# Nanobody variants against the RNA-binding protein KhpA

KhpA is a small bacterial RNA-binding protein. The site considered here spans a helical face, the neighbouring loops and the edge of a β-strand near the C-terminus.

Target sequence: MKEFILFIVKHLVDNPDAVVVNEVDGERTVVYELRVGQGDMGKVIGKRGQTAKSIRTLLAAASAKTGKRAVLEILE

Starting nanobody: EVQLLESGGGEVQPGGSLRLSCAASGFTVSTSIMSWYRQAPGKQREWVSTIFSDGSFDYAESVKGRFTISRDNAKNTLYLQMSSLRAEDTAVYYCAKLRGIIIPADGIIPIDLYWGQGTLVTVKP

Co-folded model of the target and the binder:
Amino acid sequence: MKEFILFIVKHLVDNPDAVVVNEVDGERTVVYELRVGQGDMGKVIGKRGQTAKSIRTLLAAASAKTGKRAVLEILE
Amino acid sequence: EVQLLESGGGEVQPGGSLRLSCAASGFTVSTSIMSWYRQAPGKQREWVSTIFSDGSFDYAESVKGRFTISRDNAKNTLYLQMSSLRAEDTAVYYCAKLRGIIIPADGIIPIDLYWGQGTLVTVKP
Repeated sequence: MKEFILFIVKHLVDNPDAVVVNEVDGERTVVYELRVGQGDMGKVIGKRGQTAKSIRTLLAAASAKTGKRAVLEILE
Repeated sequence: EVQLLESGGGEVQPGGSLRLSCAASGFTVSTSIMSWYRQAPGKQREWVSTIFSDGSFDYAESVKGRFTISRDNAKNTLYLQMSSLRAEDTAVYYCAKLRGIIIPADGIIPIDLYWGQGTLVTVKP
């Protein structure tokens, strides 16, 4: 999932070289920490939040597979 | 470096109007998610309004129909036009730039913001 998030986000942003994804794997929750370059937050969120909603849907599907709650945290 | 400078605060009679400005530097307002917050004496800071990078916006219920968020991309400046002001609108108003969010199963929650120093609005009784 980490590599998939990284791949998608690099294609959305203006500065793909600034994109970093870290995974923090807990017992009942996995957190994906995504860092993007300044000005790229809006690209990841998308119009009316549609891109962020799509990413959330994929994370929810992955949660069903692993039985853990997935959370995406995005920082500039 | 990111800097946010609010201005336009002051004293006003009930029913009056003020326009707050937030001059931004170190980033581009039009590609950012920008918000206004306020903090009344003795209360926690509360959300007022947000303008998204695509130009869409939202307001707290307590200010809907009275406040308007806008921006001027050429001046890199965020605005809050306040009208029909009431005593309960007395607060320090803060300009904020979204820095971080969390995406749970439902919603998008801001978790980190850059803040201005604030501008005081006083609505006289």

The structures were modelled, and each change's effect on binding was assessed by computation rather than measured. Numbering is sequential along each chain. All changes were in the nanobody, and each mutant was compared with the working design, the best up to that point.

## S53T, I102W and G107D

Ser53 in CDR2 grazed target Gly42, while in CDR3 Ile102 lay against target Val71 and the Gly107 backbone hydrogen-bonded to target Arg56. Changing all three was expected to reduce affinity. The mutant could not be placed reliably, leaving the cause unknown.

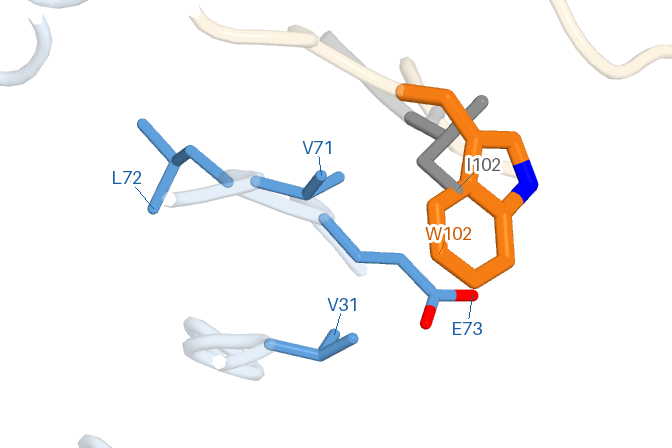
I102W near target Val71 and Glu73, with the old side chain gray, the new one orange and target residues blue. In every panel, a dashed line is a polar contact in that particular model; a bond that most other predictions lack is treated as absent in the text.

## I103Q and D106Q

CDR3's Ile103 nestled among target Ala52, Arg56, Leu72 and Ile74, while Asp106 only brushed that arginine. The two glutamines were expected to reduce affinity. No dependable pose emerged, though a polar amide would plausibly suit Ile103's largely hydrophobic surroundings poorly.

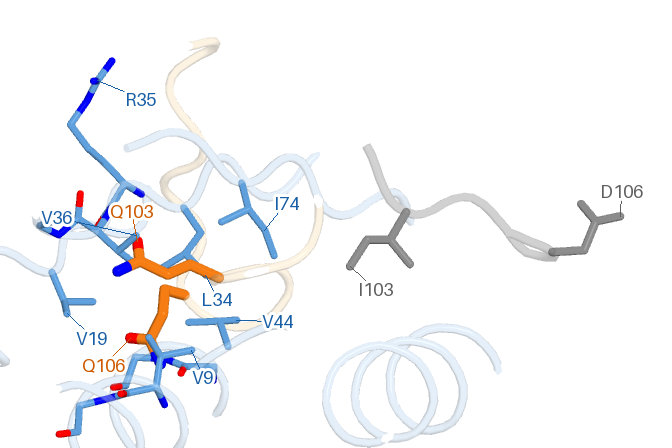
I103Q and D106Q laid onto the earlier pose, with target residues including Val44 and Ile74.

## L98R, I101Y and A105D

In CDR3, Leu98 skimmed target Ile45 and Glu76, Ile101 contacted target Ile45 and Ile74, and the Ala105 backbone bonded to target Arg56. Reduced affinity was predicted for this combination. Its binding mode was too uncertain to explain why.

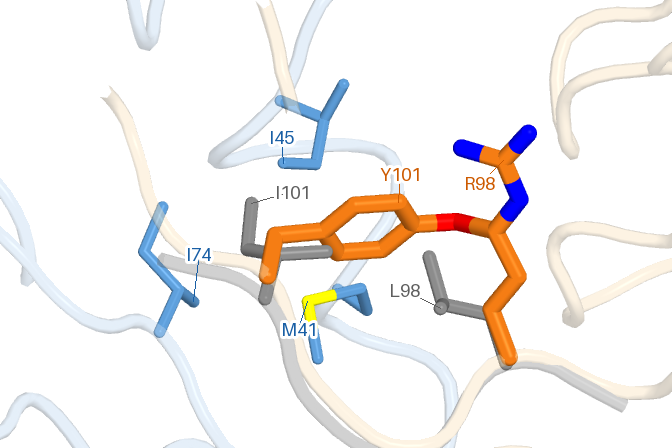
I101Y and L98R with target Met41, Ile45 and Ile74.

## S56P and R99K

CDR2's Ser56 had no steady partner. CDR3's Arg99 paired its backbone with target Glu76 and sat near the like-charged target Arg35. The mutant was expected to reduce affinity and gave no trustworthy pose to interpret.

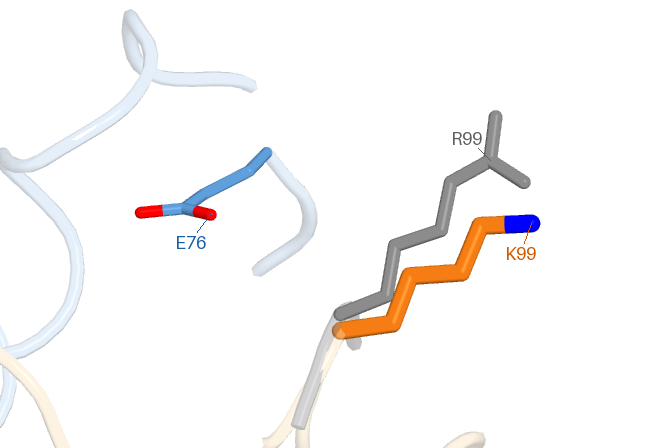
R99K beside target Glu76.

## L98I and I111V

These conservative CDR3 changes replaced Leu98, marginally touching target Ile45 and Glu76, and Ile111, resting on target Glu73. Predicted affinity was essentially unchanged, so the start remained the working design. Neither new residue held a contact, but nanobody Phe52 met target Ile45, perhaps compensating.

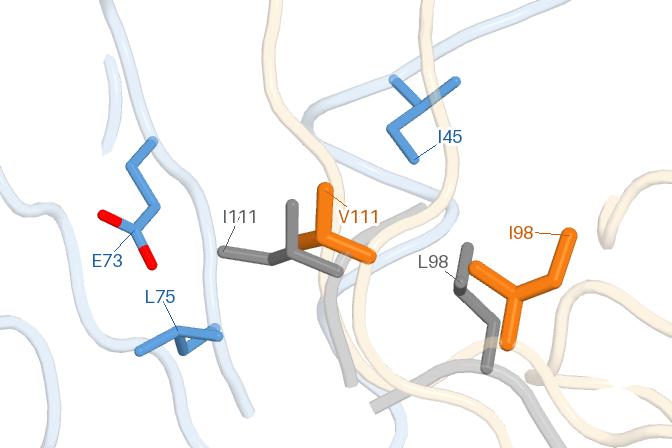
I111V and L98I with target Ile45, Glu73 and Leu75.

## F52Y and P104T

Phe52 in CDR2 lacked a consistent contact, and Pro104 in CDR3 hardly reached target Arg56. Together the changes were expected to enhance affinity, and both were carried forward.

Tyr52 lay against target Arg48, Thr104 met target Arg69 and Val71, and nanobody Asp106 gained a salt bridge to Arg69. Two nearly idle positions now engaged the target, which probably helped, though their contributions could not be separated.

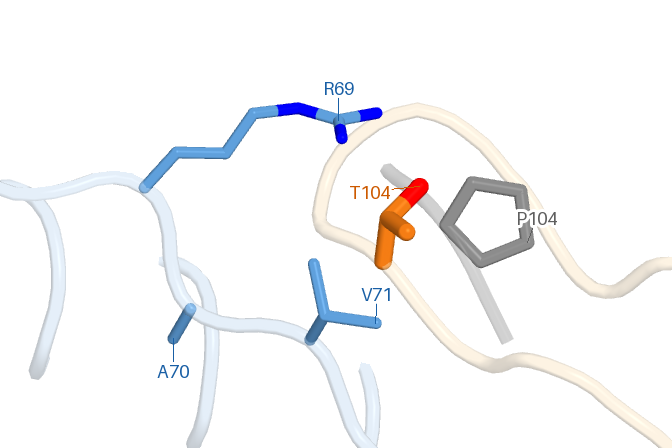
P104T beside target Arg69, Ala70 and Val71.

## F57H

CDR2's Phe57 hydrogen-bonded through its backbone to target Arg48. Histidine was expected to leave affinity about the same and was not kept. The bond persisted, presumably because it depended little on the side chain.

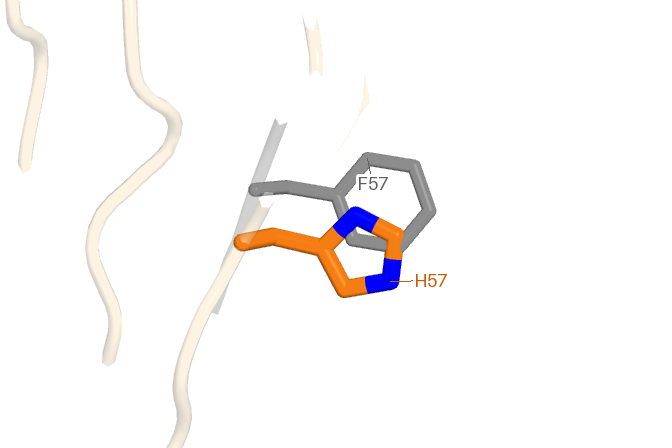
F57H, with no target residue close enough to draw.

## I102R

In the working design, CDR3's Ile102 leaned on target Glu73. Arginine here was expected to enhance affinity greatly, and it was adopted.

Arg102 lay across target Val71 and Glu73 and formed a salt bridge with the glutamate. Arginine probably suited this strand because its aliphatic stem could cover the valine while its charged tip met the acid. Elsewhere, nanobody Ser56 gained a hydrogen bond to the target Arg48 backbone, and nanobody Ala105 and Ile108 engaged target Arg56.

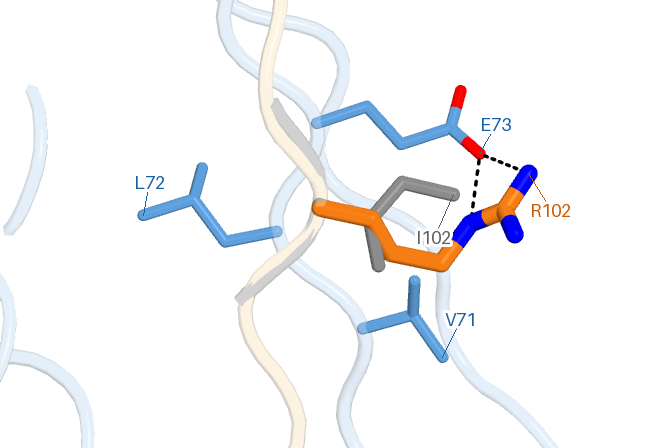
I102R with target Val71, Leu72 and Glu73.

## I103Y

Ile103 of CDR3 now occupied a pocket formed by target Ala52, Ile55, Arg56, Leu59 and Leu72. Tyrosine was expected to reduce affinity sharply. It kept the backbone bond to Leu72, but its side chain lay against target Ala52, Lys53 and Arg56, away from the pocket's larger hydrophobic residues. The ring was probably too bulky to enter.

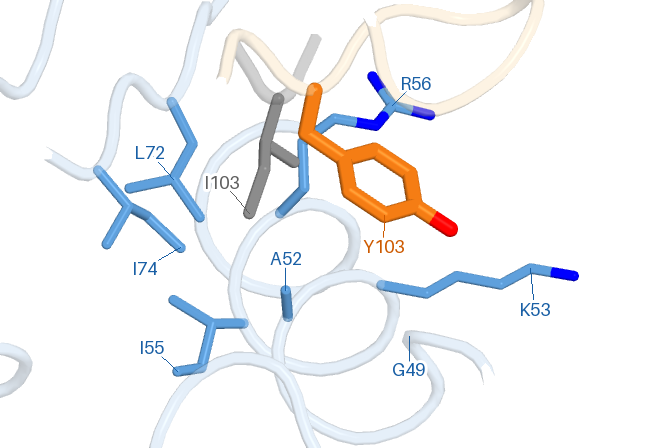
I103Y among target Ala52, Lys53, Ile55, Arg56 and Leu72.

## S56Q, K97Y and L98R

CDR2's Ser56 touched target Lys47 and Arg48, bonding to the latter's backbone. In CDR3, Lys97 formed a salt bridge with target Glu76, and Leu98 grazed target Met41, Ile45 and Glu76. A large reduction in affinity was predicted. Gln56 retained only Lys47, Tyr97 replaced the salt bridge with a hydrogen bond, and Arg98 found no partner. Any of these losses could have mattered.

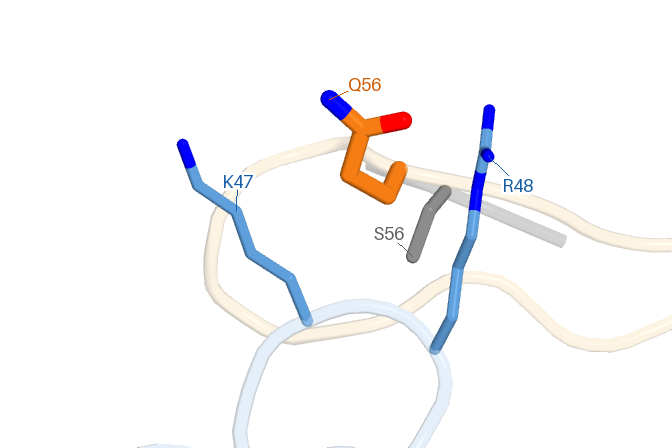
S56Q beside target Lys47 and Arg48.

## S53A, F57T and I101G

Nanobody Ser53 brushed target Gly42, the Phe57 backbone bonded to target Arg48, and Ile101 covered target Ile45 and Ile74. The mutant was expected roughly to preserve affinity and was not adopted. Thr57 and Gly101 maintained backbone bonds to Arg48 and Ile74, while Ala53 settled against Gly42. Either the Ile101 side chain was dispensable or new contacts offset its removal.

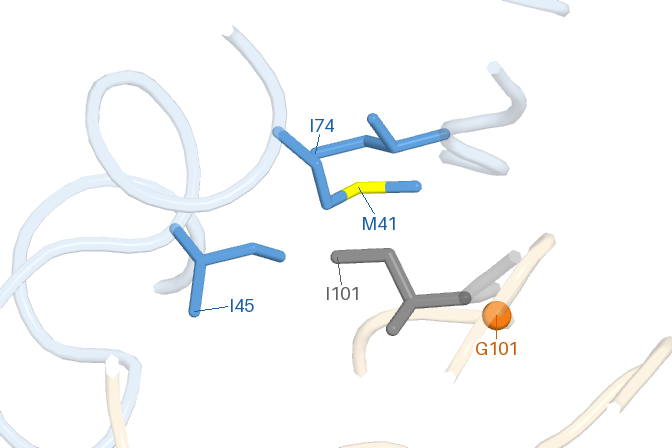
I101G with target Met41, Ile45 and Ile74.

## T31E, I33V and R99S

In CDR1, Thr31 skimmed target Gly39 and Ile33 contacted target Gly42 and Ile45. CDR3's Arg99 still sat near target Arg35. This set was expected to enhance affinity and entered the working design.

Glu31 remained peripheral, Val33 kept Ile45, and Ser99 preserved the backbone bond to target Glu76. Nanobody Leu98 also closed onto target Met41 and Ile45. Relief of repulsion between the arginines and a snugger fit were both plausible reasons, but no change was tested alone.

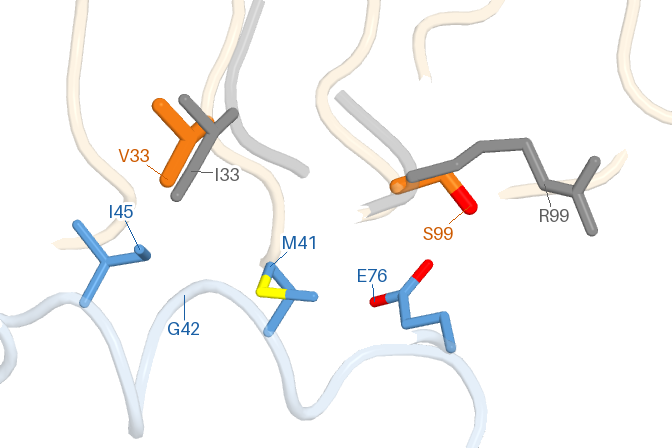
R99S and I33V with target Met41, Gly42, Ile45 and Glu76.

## L98Y, G100I and R102N

Along CDR3, Leu98 covered target Met41 and Ile45, Gly100 lightly touched target Met41, Ile74 and Leu75, and Arg102 paired with target Glu73. Replacing them was expected to reduce affinity substantially. Ile100 reached Glu73 and Leu75, but Tyr98 only grazed Met41 and Asn102 made no salt bridge. Lost packing and charge pairing probably outweighed the gain.

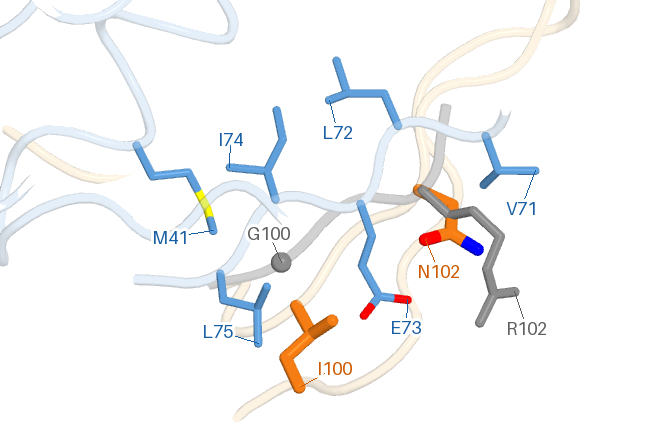
R102N and G100I with target Val71, Glu73 and Leu75.

## V33I, L98G and R102I

Nanobody Val33 and Leu98 shared target Ile45, while Arg102 spanned target Val71 and Glu73. The changes, two of them reversions, were expected to reduce affinity markedly. Ile33 shifted to target Met41, Gly98 lost contact, and Ile102 scarcely reached the strand. This fitted the earlier preference for Arg102, although removing leucine may also have cost something.

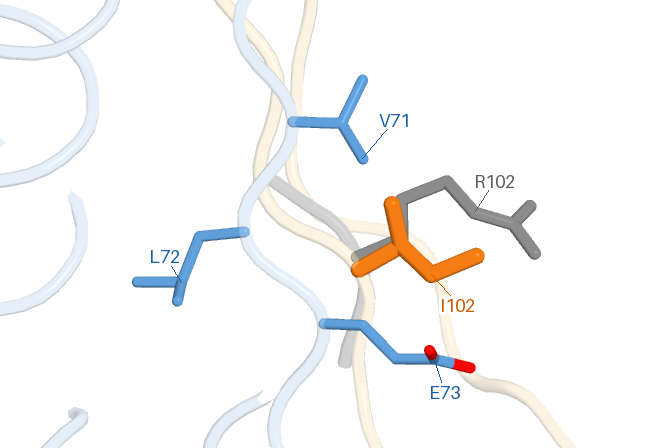
R102I beside target Val71, Leu72 and Glu73.

## I103L

CDR3's Ile103 sat against target Ile55, Arg56, Leu59 and Leu72. Its isomer leucine was expected to reduce affinity. Leu103 picked up target Ala52 but lost Ile55 and Leu59, and nanobody Ala105 and Ile108 released target Arg56. Shape, as well as hydrophobicity, seemed to matter in this pocket.

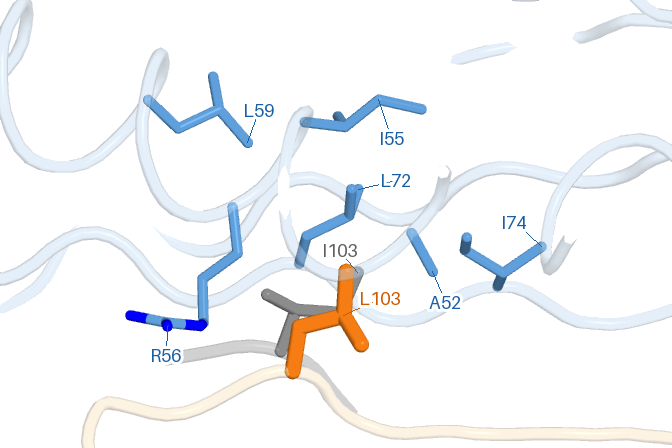
I103L among target Ala52, Ile55, Arg56, Leu59 and Leu72.

## S56Y, I101Y and I108Q

Nanobody Ser56 bonded to the target Arg48 backbone, Ile101 contacted target Ile45 and Ile74, and Ile108 lay along target Ala52, Lys53 and Arg56. Predicted affinity fell steeply. Tyr56 lost the hydrogen bond, and nanobody Tyr52, Phe57 and Asp58 all let go of Arg48. Tyr101 traded packing on Ile74 for target Met41, while Gln108 merely hydrogen-bonded to Arg56. Disruption of both CDR2 and CDR3 probably contributed.

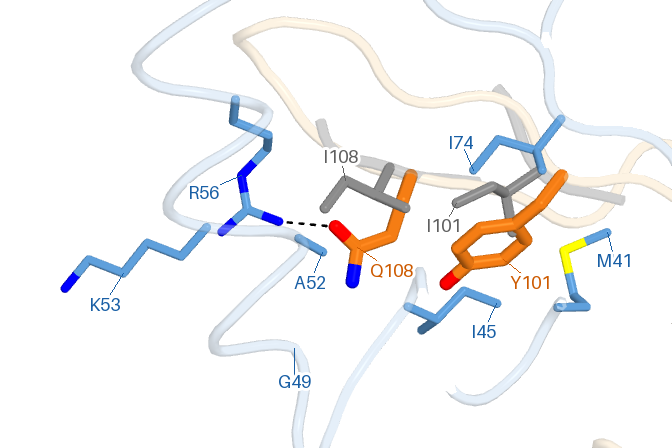
I101Y and I108Q with target Met41, Ile45, Arg56 and Ile74.

## G100R

Gly100 in CDR3 made only glancing contact with target Met41, Ile74 and Leu75. Arginine was expected to reduce affinity, despite forming salt bridges with target Glu33 and Glu73. Nanobody Leu98 came away from target Met41 and Ile45, and Ile103 from target Ile55, suggesting that accommodating the long side chain disturbed more valuable packing.

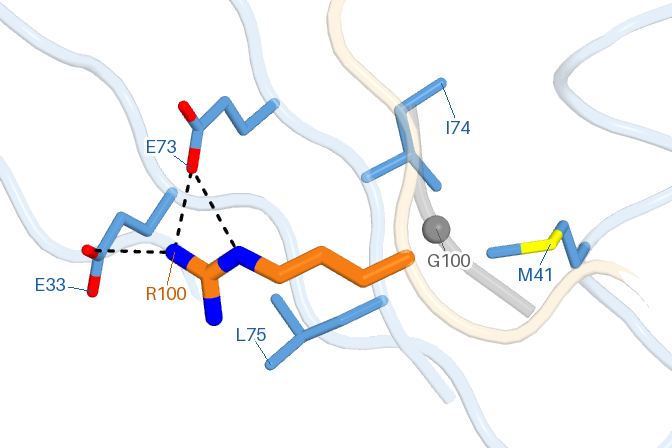
G100R with target Glu33, Met41, Glu73 and Leu75.

## Y52E, S56E and I101M

Nanobody Tyr52 lay on target Ile45 and Arg48, Ser56 bonded to that arginine's backbone, and Ile101 touched target Ile45 and Ile74. The mutant was expected to reduce affinity severely. Glu56 formed a salt bridge with Arg48, and Met101 additionally reached target Met41 and Val44. However, Glu52 disengaged and nanobody Val33, Ser53 and Phe57 lost contacts, so complementary charge apparently could not replace a close fit.

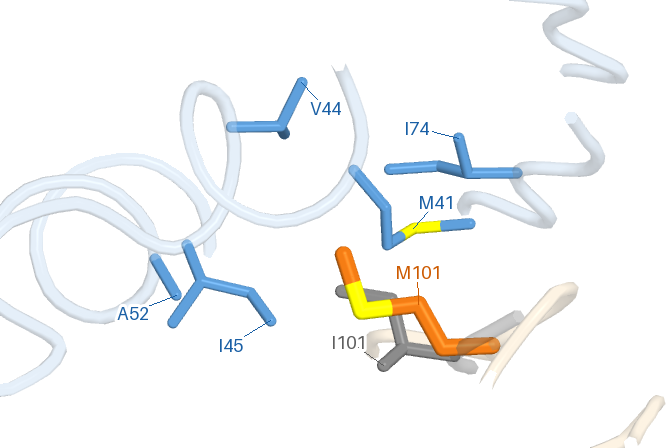
I101M among target Met41, Val44, Ile45 and Ile74.

## I103L and D112G

In CDR3, Ile103 filled its pocket beside target Ile55 and Leu59, and Asp112 just reached target Leu75. The pair was expected to reduce affinity. Leu103 held only target Arg56 and Leu72, and Gly112 had no stable contact. Given its earlier result, leucine alone could have accounted for the decline.

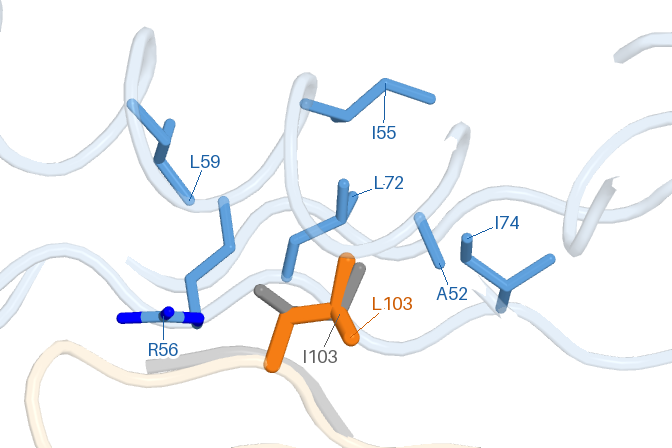
I103L with target Ile55, Arg56, Leu59 and Leu72.

## What KhpA wants from a binder

The best design carried T31E, I33V, F52Y, R99S, I102R and P104T. Together these were expected to enhance affinity greatly over the start, and the interface was modelled with confidence.

Final nanobody: EVQLLESGGGEVQPGGSLRLSCAASGFTVSESVMSWYRQAPGKQREWVSTIYSDGSFDYAESVKGRFTISRDNAKNTLYLQMSSLRAEDTAVYYCAKLSGIRITADGIIPIDLYWGQGTLVTVKP

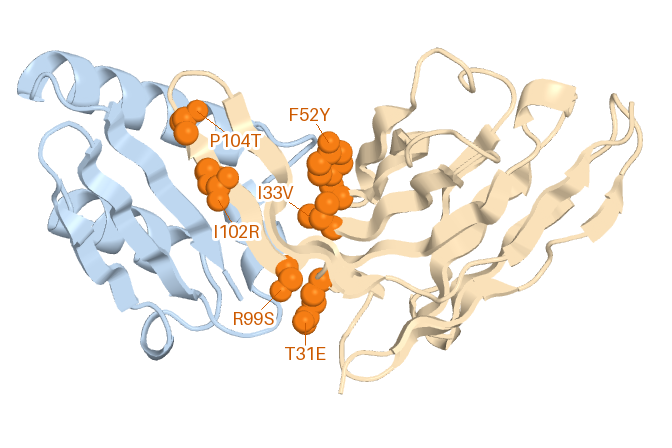
The final complex, with the target pale blue, the nanobody pale orange and side chains differing from the start as orange spheres.

The predictions favored a CDR3 whose backbone at positions 99, 101 and 103 paired with target Glu76, Ile74 and Leu72. The clearest side-chain preferences were arginine at 102, bridging to target Glu73, and isoleucine at 103, fitting the pocket between helix and strand.

Less directly, combined changes supported nanobody Val33 and Leu98 on the hydrophobic patch around target Ile45, Lys97 opposite target Glu76, an uncharged residue at 99, and Thr104 against target Val71. In CDR2 they favored an aromatic Tyr52 and a small, hydrogen-bonding Ser56 around target Arg48. Nanobody position 57, which bonded through its backbone, was tolerant.

The predictions disfavored enlarging or reshaping nanobody Ile103, removing the charge at 102, and adding salt bridges at the expense of existing packing. Mutants with larger residues at nanobody positions 56 or 98 also fared poorly, though always alongside other changes.